Designing a minibinder against the phosphocarrier protein HPr

The target was HPr from Gammaproteobacteria, a small protein that relays a phosphoryl group in the bacterial sugar phosphotransferase system.

Its sequence was: MPAREITIINKLGLHARAAAKFVGVASCYSCDIGLGRSADQTVDGKSIMAVMMLAAGQGTTLHLKTEGQDAEKAMDALVALIENRFDEGE

The starting design was a helical minibinder of 90 residues: SSAYMFGVLGRYLAAQSEPHLQLERFQKTAKGKDAEKIEKVLDEYYDVADQLFALAKEGEDEKLFEKKLKELEEIRKKMEALVKELKAKQ

Predicted structure:
């Protein structure tokens, strides 16, 4: 079960558009995807409202977990999206 | 109340076959004017969604929340029309 700590680096953080991009990528994979402020309490990474409710701003470290057949590919894709600032220039 | 407002917004953003999610998929391969149309309407949608989220956090101005929700619905209709247009081109 892949698990990573990942820091939000885009200026606007997990606002509506970034959350939608996260969910859009997450929804391409059949595995379970959890995102949370702690390893023990993650929310459904395929729910845009749940992701937005984390209210994660720039500099916030989150815990990302994936579990299932395509969990490694999902982790790689989501980490890449976050590290690319959710495709936002800043 | 915040609980009520978050509930309404969550249902709005979470429904299956939502046009914003369909447009995100089209955006991956769209070019030229189609890419510009998708970008513009998605920007409008998420800007209003962010405003609704902020109002829901405050939980107080129900009239402004309802006004902004109507704005979101109008943009949603624009997105549905664009999805229909893009599907007709496939």
């Amino acid at each position: 079960m892949p698990a990573r700590e990942i820091t939000i680096i885009n200026k606007l953080g997990l606002h509506a558009r970034a959350a939608a991009k996260f969910v859009g990528v997450a929804s391409c994979y059949s595995c379970d995807i959890g995102l949370g402020r702690s390893a023990d309490q993650t929310v459904d990474g395929k729910s845009i409202m749940a992701v937005m409710m984390l209210a994660a701003g720039q500099g916030t470290t989150l815990h990302l977990k994936t579990e299932g057949q395509d969990a490694e590919k999902a982790m790689d894709a989501l980490v890449a999206l976050i590290e690319n600032r959710f495709d936002e220039g800043e | 109340s915040s609980a009520y407002m978050f509930g309404v917004l969550g249902r709005y953003l979470a429904a299956q076959s939502e046009p914003h999610l369909q447009l995100e998929r089209f955006q991956k391969t769209a070019k030229g004017k189609d890419a510009e149309k998708i970008e513009k309407v998605l920007d409008e949608y998420y800007d209003v969604a962010d405003q609704l989220f902020a109002l829901a956090k405050e939980g107080e101005d129900e009239k402004l929340f309802e006004k902004k929700l109507k704005e979101l619905e109008e943009i949603r209709k624009k997105m549905e029309a664009l999805v229909k247009e893009l599907k007709a081109k496939q």

The site on HPr was mostly helical and had two parts. One offered His15 in a loop, followed by Ala16, the positively charged Arg17 and Ala20 in a helix. The other was a hydrophobic patch of Ile48, Met49, Met52 and Met53. The starting binder covered that patch with Phe6, Leu9 and Leu13 from its first helix and Phe53 from its second. Also from the second helix, Glu39 and Asp43 formed salt bridges with target Arg17, Tyr46 lay across target Ala16, Arg17 and Ala20, and Asp50 hydrogen-bonded to target His15 and the backbone of target Ala16.

All structures and binding changes here came from a model's predictions for each variant, and none was measured. Edits always refer to the binder.

Round 1 made p.Leu52Gly in the second helix, and the variant was predicted to bind better. Neither leucine nor glycine kept up a contact with HPr. Elsewhere, binder Leu21 came to rest on target Ser27, and binder Asp43 lost its salt bridge with target Arg17. These changes did not clearly explain the gain, especially as glycine usually destabilizes a helix. The edit was carried forward.

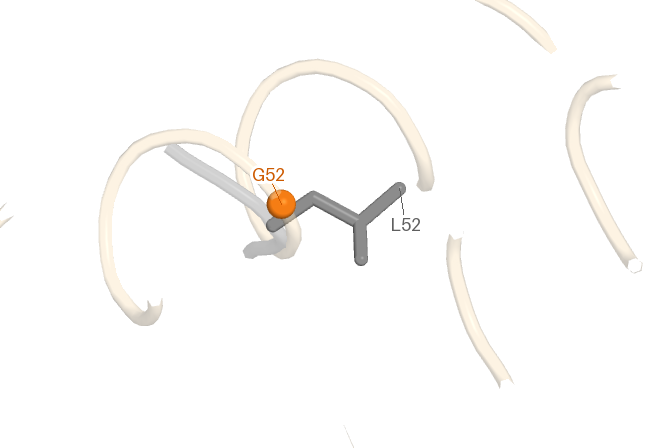
The site of p.Leu52Gly, with the old side chain in gray and the new residue in orange; target residues, blue in these close-ups, are too distant to appear. The close-ups each come from a single predicted structure, whose polar contacts are dashed; some don't hold up in repeat predictions, and the text doesn't count them.

Round 2 tried p.Glu58Ala, also in the second helix, and predicted binding stayed about the same. The position had no lasting contact with the target before or after, so its negative charge probably mattered little to the interface. The edit was not kept.

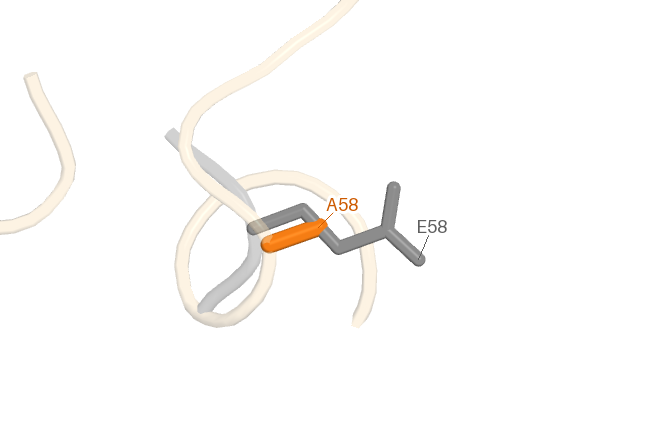
The site of p.Glu58Ala, with no target residue near enough to draw.

In round 3, p.Phe53Met came out behind in the prediction. The binder's phenylalanine had rested against target Met49, Met52 and Met53, whereas the methionine reached only target Met52. The binder also shifted: its Leu13 moved from target Ile48 to Met52, its His20 met target Ile48, and its Asp43 regained the salt bridge, while its Leu9 and Leu21 left target Met49 and Ser27. In this setting, a slim, flexible chain may have covered the patch less well than the broad ring. Phenylalanine stayed.

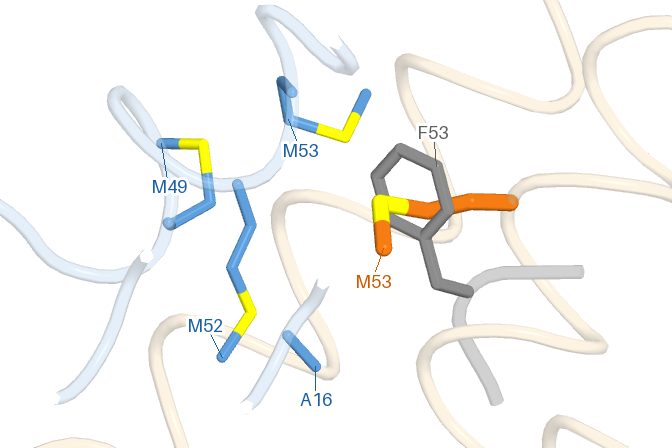
The edit p.Phe53Met beside target Ala16, Met49, Met52 and Met53.

With p.Asp50Arg, round 4 gave a design expected to be a far weaker binder. Binder Asp50 had sat against target Ala16 and hydrogen-bonded to its backbone. Ala16 lay at the start of a helix, where exposed backbone NH groups generally welcome a carboxylate. Arginine, long and positive, could not accept such a bond, which may explain the loss. The variant could not be placed reliably on HPr, so its contacts were unknown, and it was discarded.

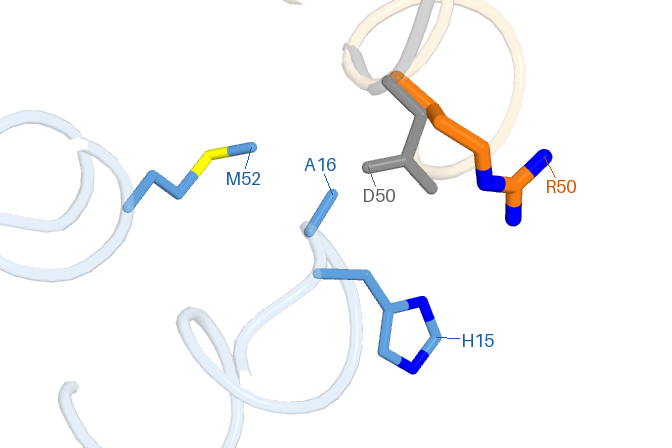
The p.Asp50Arg variant laid onto the earlier design's pose, with target His15, Ala16 and Met52.

Round 5 combined p.Glu24Leu + p.Phe53Met + p.Lys63Ala and came out about level with the best design so far in the prediction. In the first helix, binder Glu24 gave up a salt bridge with target Lys21, and the leucine only grazed target Ala20 and Gly24. The binder's new methionine touched target Met52 and Met53 but not Met49, and its position 63, in the third helix, had no steady partner. The pose shifted, bringing binder Ala14 and His20 onto the hydrophobic patch in place of Leu9 and Leu13. The companion edits may have offset the cost of the methionine, but none of the three was kept.

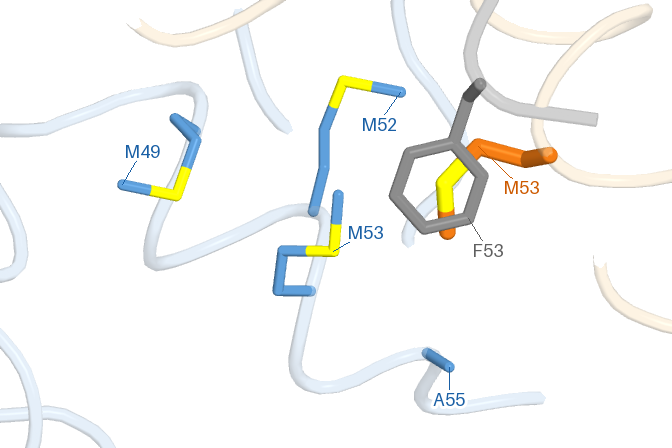
The edit p.Phe53Met with target Met49, Met52, Met53 and Ala55.

Round 6 made p.Gln16Ala + p.Ser17Asp + p.Glu24Leu, all in the first helix, and the variant was predicted to bind far better. Binder Ser17 had lacked a steady partner, but the aspartate lay against target Ser47 and hydrogen-bonded both to it and to the backbone of target Met49. This put another carboxylate at the start of a target helix. Binder position 16 stayed out of contact, and binder Leu24 again traded the salt bridge for a light touch. As the pose shifted, binder Ala14 and His20 settled on target Met49 and Ile48, binder Leu9 moved to target Met53, and binder Leu13 and Leu21 left target Ile48 and Ser27. The new hydrogen bonds were a plausible source of the gain, though this round could not separate the edits. All three were carried forward.

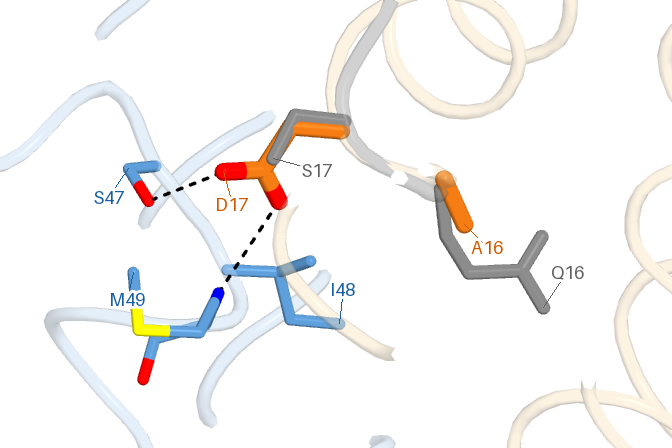
The edits p.Ser17Asp + p.Gln16Ala with target Ser47, Ile48 and Met49, the old binder laid onto the new pose.

In round 7, p.Tyr12Gly + p.Lys31Thr + p.Glu58Ala left predicted binding essentially unchanged. These positions lay in the first helix, a loop and the second helix, and none engaged HPr with either side chain. That probably explained why even removing a large aromatic ring made so little difference. The edits were set aside.

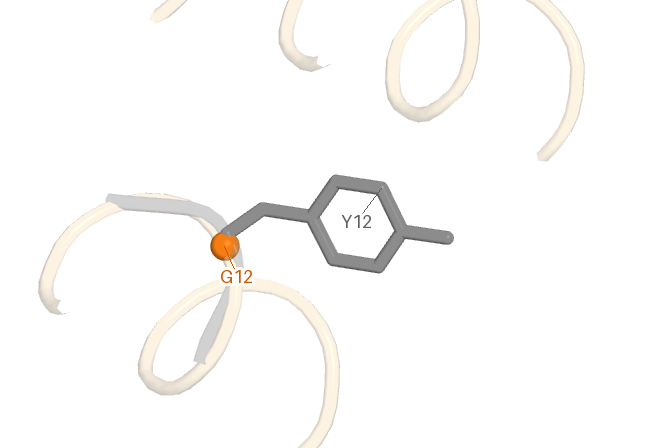
The site of p.Tyr12Gly, with no target residue within drawing range.

Round 8 applied p.Phe53Met to the best design so far, and it came out ahead in the prediction. By now the binder's phenylalanine lay on target Met52, Met53 and Ala55, and no longer on Met49. The methionine retained target Met52 and Met53, while binder Leu9 lost touch with target Met53. The contacts alone did not explain the gain, though a flexible chain may have suited the shifted pose. The same edit had been unfavorable in round 3, so its value depended on the rest of the design. This time it was kept.

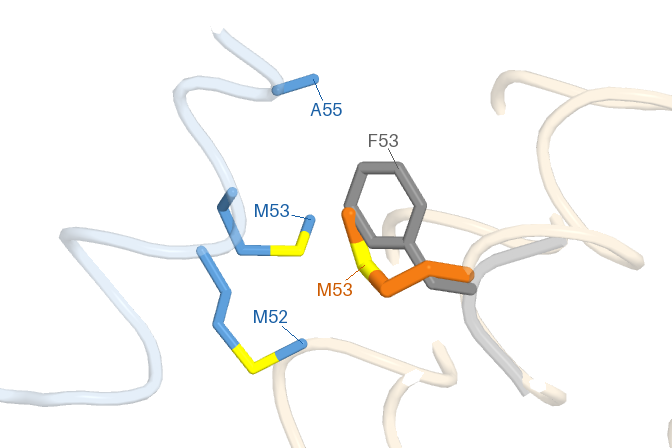
The edit p.Phe53Met next to target Met52, Met53 and Ala55.

The round 9 variant, p.Phe6Leu + p.Tyr46Ile + p.Asp47Leu, was predicted to bind far worse. Binder Leu6 hardly reached target Met53, where the phenylalanine had rested. Binder Ile46 kept target Ala16, Arg17 and Ala20 but lacked the tyrosine's reach to Ile48. Replacing binder Asp47 removed a salt bridge with target Arg17, and the one from binder Asp43 went too. New contacts from binder Leu9 and Lys28, to target Met53 and Cys28, evidently did not compensate. Smaller side chains, lost charge pairing or both could have been responsible, and the set was dropped.

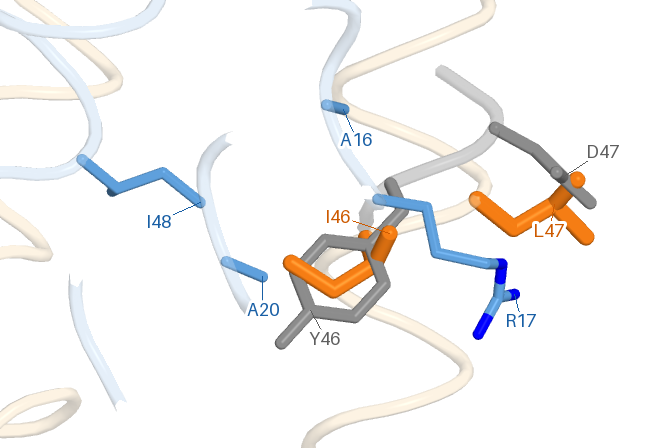
The edits p.Tyr46Ile + p.Asp47Leu with target Ala16, Arg17, Ala20 and Ile48.

Round 10 tested p.Phe6Met, which was expected to bind about as well as the best design so far. Methionine lay against target Met53 just as phenylalanine had, suggesting that a long hydrophobic chain could stand in for the ring. Phenylalanine was retained.

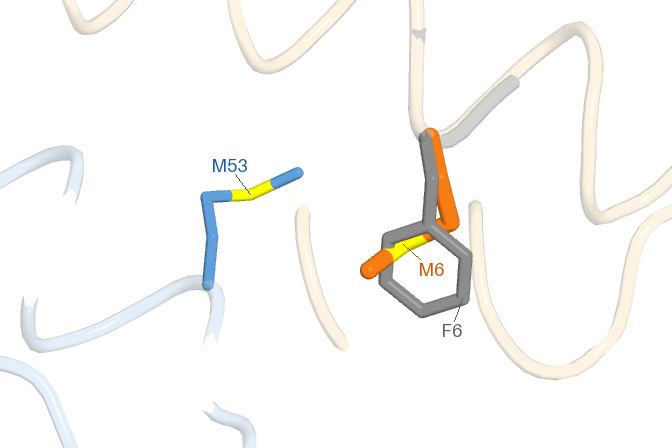
The edit p.Phe6Met beside target Met53.

In round 11, p.Lys78Arg made no appreciable difference to the prediction. It preserved a positive charge in the third helix, where neither residue engaged the target, and it was not adopted.

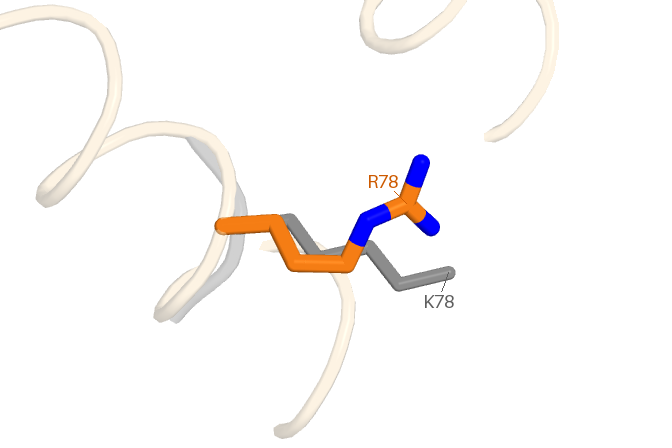
The site of p.Lys78Arg, with no target residue close enough to show.

Round 12 brought together p.Ala14Ile + p.Leu21Ile + p.Lys28Arg and fell far behind in the prediction. Binder Ile14 still touched target Met49, and binder Ile21 brushed target Val23, Ser27 and Lys46 as leucine had. Binder Arg28 exchanged a faint contact with target Cys28 for a hydrogen bond to the backbone of target Gly24. Meanwhile, binder Leu9 regained target Met53, but binder Asp17 lost a hydrogen bond it had been making to the backbone of target Ile48. Extra bulk or branching in the first helix may have nudged the aspartate out of place, although no single edit could be blamed. None was kept.

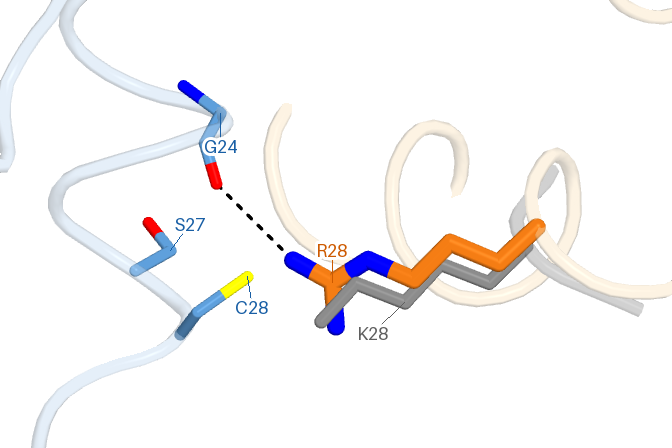
The edit p.Lys28Arg with target Gly24, Ser27 and Cys28.

Round 13 made p.Asp17Phe, and the result was expected to be a much weaker binder. The aspartate had hydrogen-bonded to target Ser47 and the backbone of Ile48 and Met49. Phenylalanine could form none of those bonds and lay against target Val23 instead. Binder Leu13 and Ala14 also lost target Met49, and binder His20 lost target Ile48, suggesting that the aspartate had helped hold its neighbors on the patch. The edit was rejected.

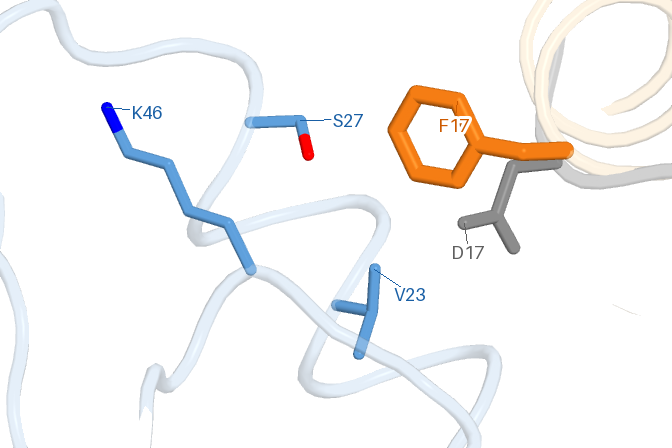
The edit p.Asp17Phe with target Val23, Ser27 and Lys46, the old binder laid onto the new pose.

In round 14, p.Asp17Thr + p.Leu24Glu + p.Lys33Glu was predicted to bind far worse. Binder Thr17 only skimmed target Ile48, with none of the aspartate's hydrogen bonds. Binder position 24 left target Val23 and recovered its salt bridge with target Lys21, while binder position 33 remained out of contact. The binder shifted so that its Phe6 and Met53 reached target Met49, but its Ala14, His20 and Asp43 lost target Met49, Ile48 and Arg17, respectively. Read alongside round 13, this suggested that a neutral hydroxyl was a poor substitute for the carboxylate, though the other edits may have contributed. The set was discarded.

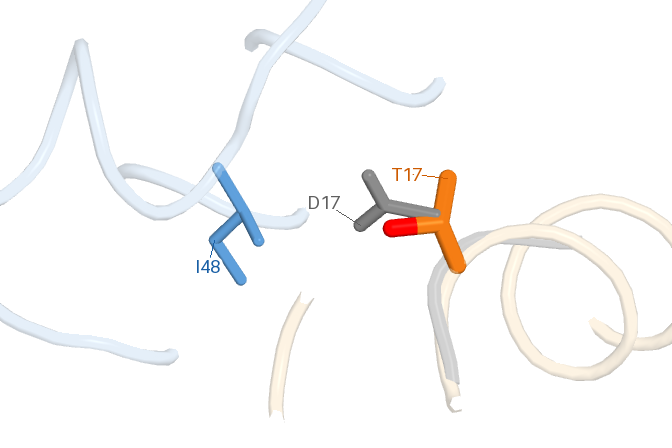
The edit p.Asp17Thr with target Ile48, the old binder laid onto the new pose.

Round 15 tried p.Leu13Val, which came out far behind in the prediction. Leucine had touched target Met49, while valine touched both Ile48 and Met49, and binder Asp50 gained a hydrogen bond to target His15. However, binder Ala14 lost target Met49, and binder Asp17 came away from target Ser47. The shorter, branched side chain may have reseated the first helix at the aspartate's expense. Leucine stayed.

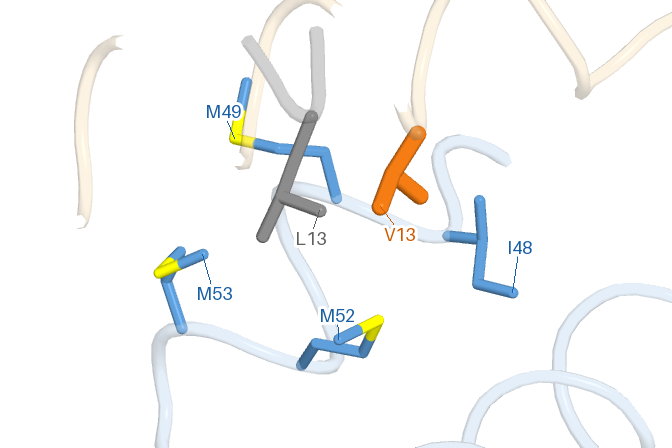
The edit p.Leu13Val among target Ile48, Met49, Met52 and Met53.

With p.Asp50Val, round 16 produced a design expected to be a far weaker binder. Valine was close to aspartate in size, but its side chain could not hydrogen-bond to the backbone of target Ala16. No dependable pose emerged from which to read new contacts, and the edit was dropped.

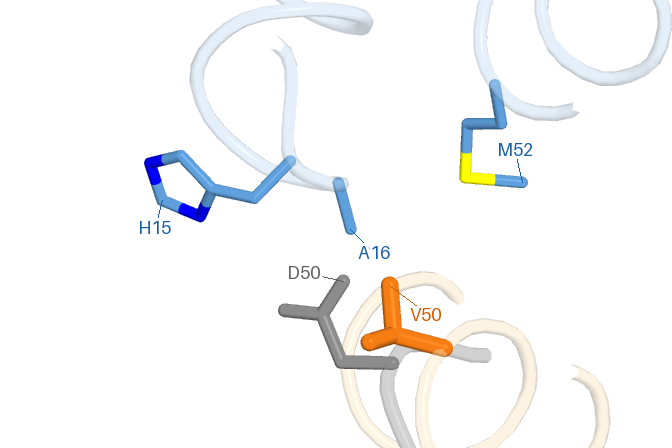
The p.Asp50Val variant laid onto the earlier design's pose, with target His15, Ala16 and Met52.

Round 17 made p.Asp50Gly, and the variant was predicted to bind far worse. Glycine removed the side chain that had met target Ala16, and the binder's placement was again uncertain. Since a long positive chain, a compact hydrophobic one and no side chain at all had fared alike, the missing carboxylate was a likelier cause than crowding. The edit was not kept.

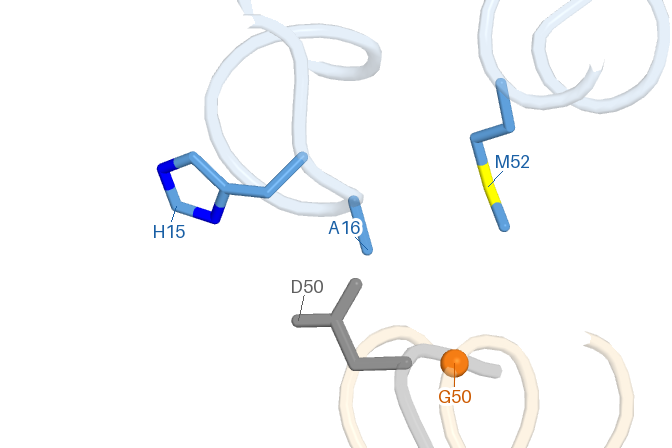
The p.Asp50Gly variant laid onto the earlier design's pose, with target His15, Ala16 and Met52.

The best design overall was the one from round 8, carrying p.Gln16Ala + p.Ser17Asp + p.Glu24Leu + p.Leu52Gly + p.Phe53Met. It was predicted to bind far better than the starting design, and its interface was modelled with confidence.

Its sequence was: SSAYMFGVLGRYLAAADEPHLQLLRFQKTAKGKDAEKIEKVLDEYYDVADQGMALAKEGEDEKLFEKKLKELEEIRKKMEALVKELKAKQ

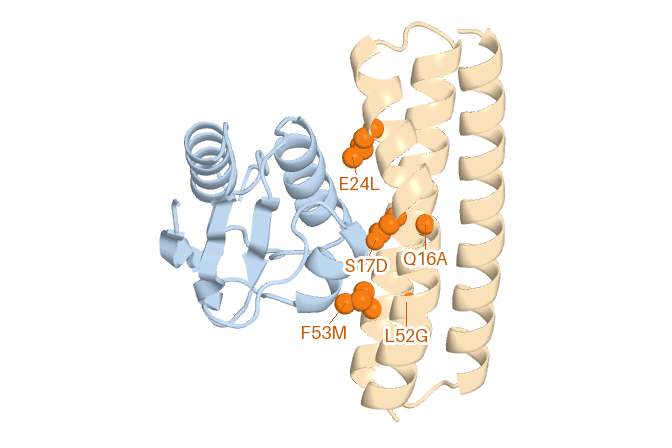
The whole final complex, with HPr in pale blue, the binder in pale orange and the side chains that differ from the start as orange spheres.

Against HPr, the predictions favored a binder that placed an aspartate at the start of each of two target helices: Asp50 at the backbone of target Ala16, and Asp17 at target Ser47 and the backbone of Ile48 and Met49. They also favored hydrophobic cover for the methionine-rich patch, with binder Leu13 and Ala14 on target Met49, phenylalanine or methionine at binder position 6 on target Met53, and binder Ala49 on target Met52. At binder position 53, methionine was preferred in the final pose and phenylalanine in the earlier one. The rings of binder His20, Tyr45 and Tyr46 gathered around target Ile48, binder Leu24 lay on target Val23, and the acidic binder Asp43 and Asp47 paired with target Arg17.

The predictions argued against replacing binder Asp17 or Asp50, and against nearby changes that disturbed the bonds of Asp17, even one as modest as p.Leu13Val. They also disfavored giving up binder Phe6, Tyr46 and Asp47 together for aliphatic residues. Edits away from the interface mostly left predicted binding unchanged, with p.Leu52Gly the unexplained exception.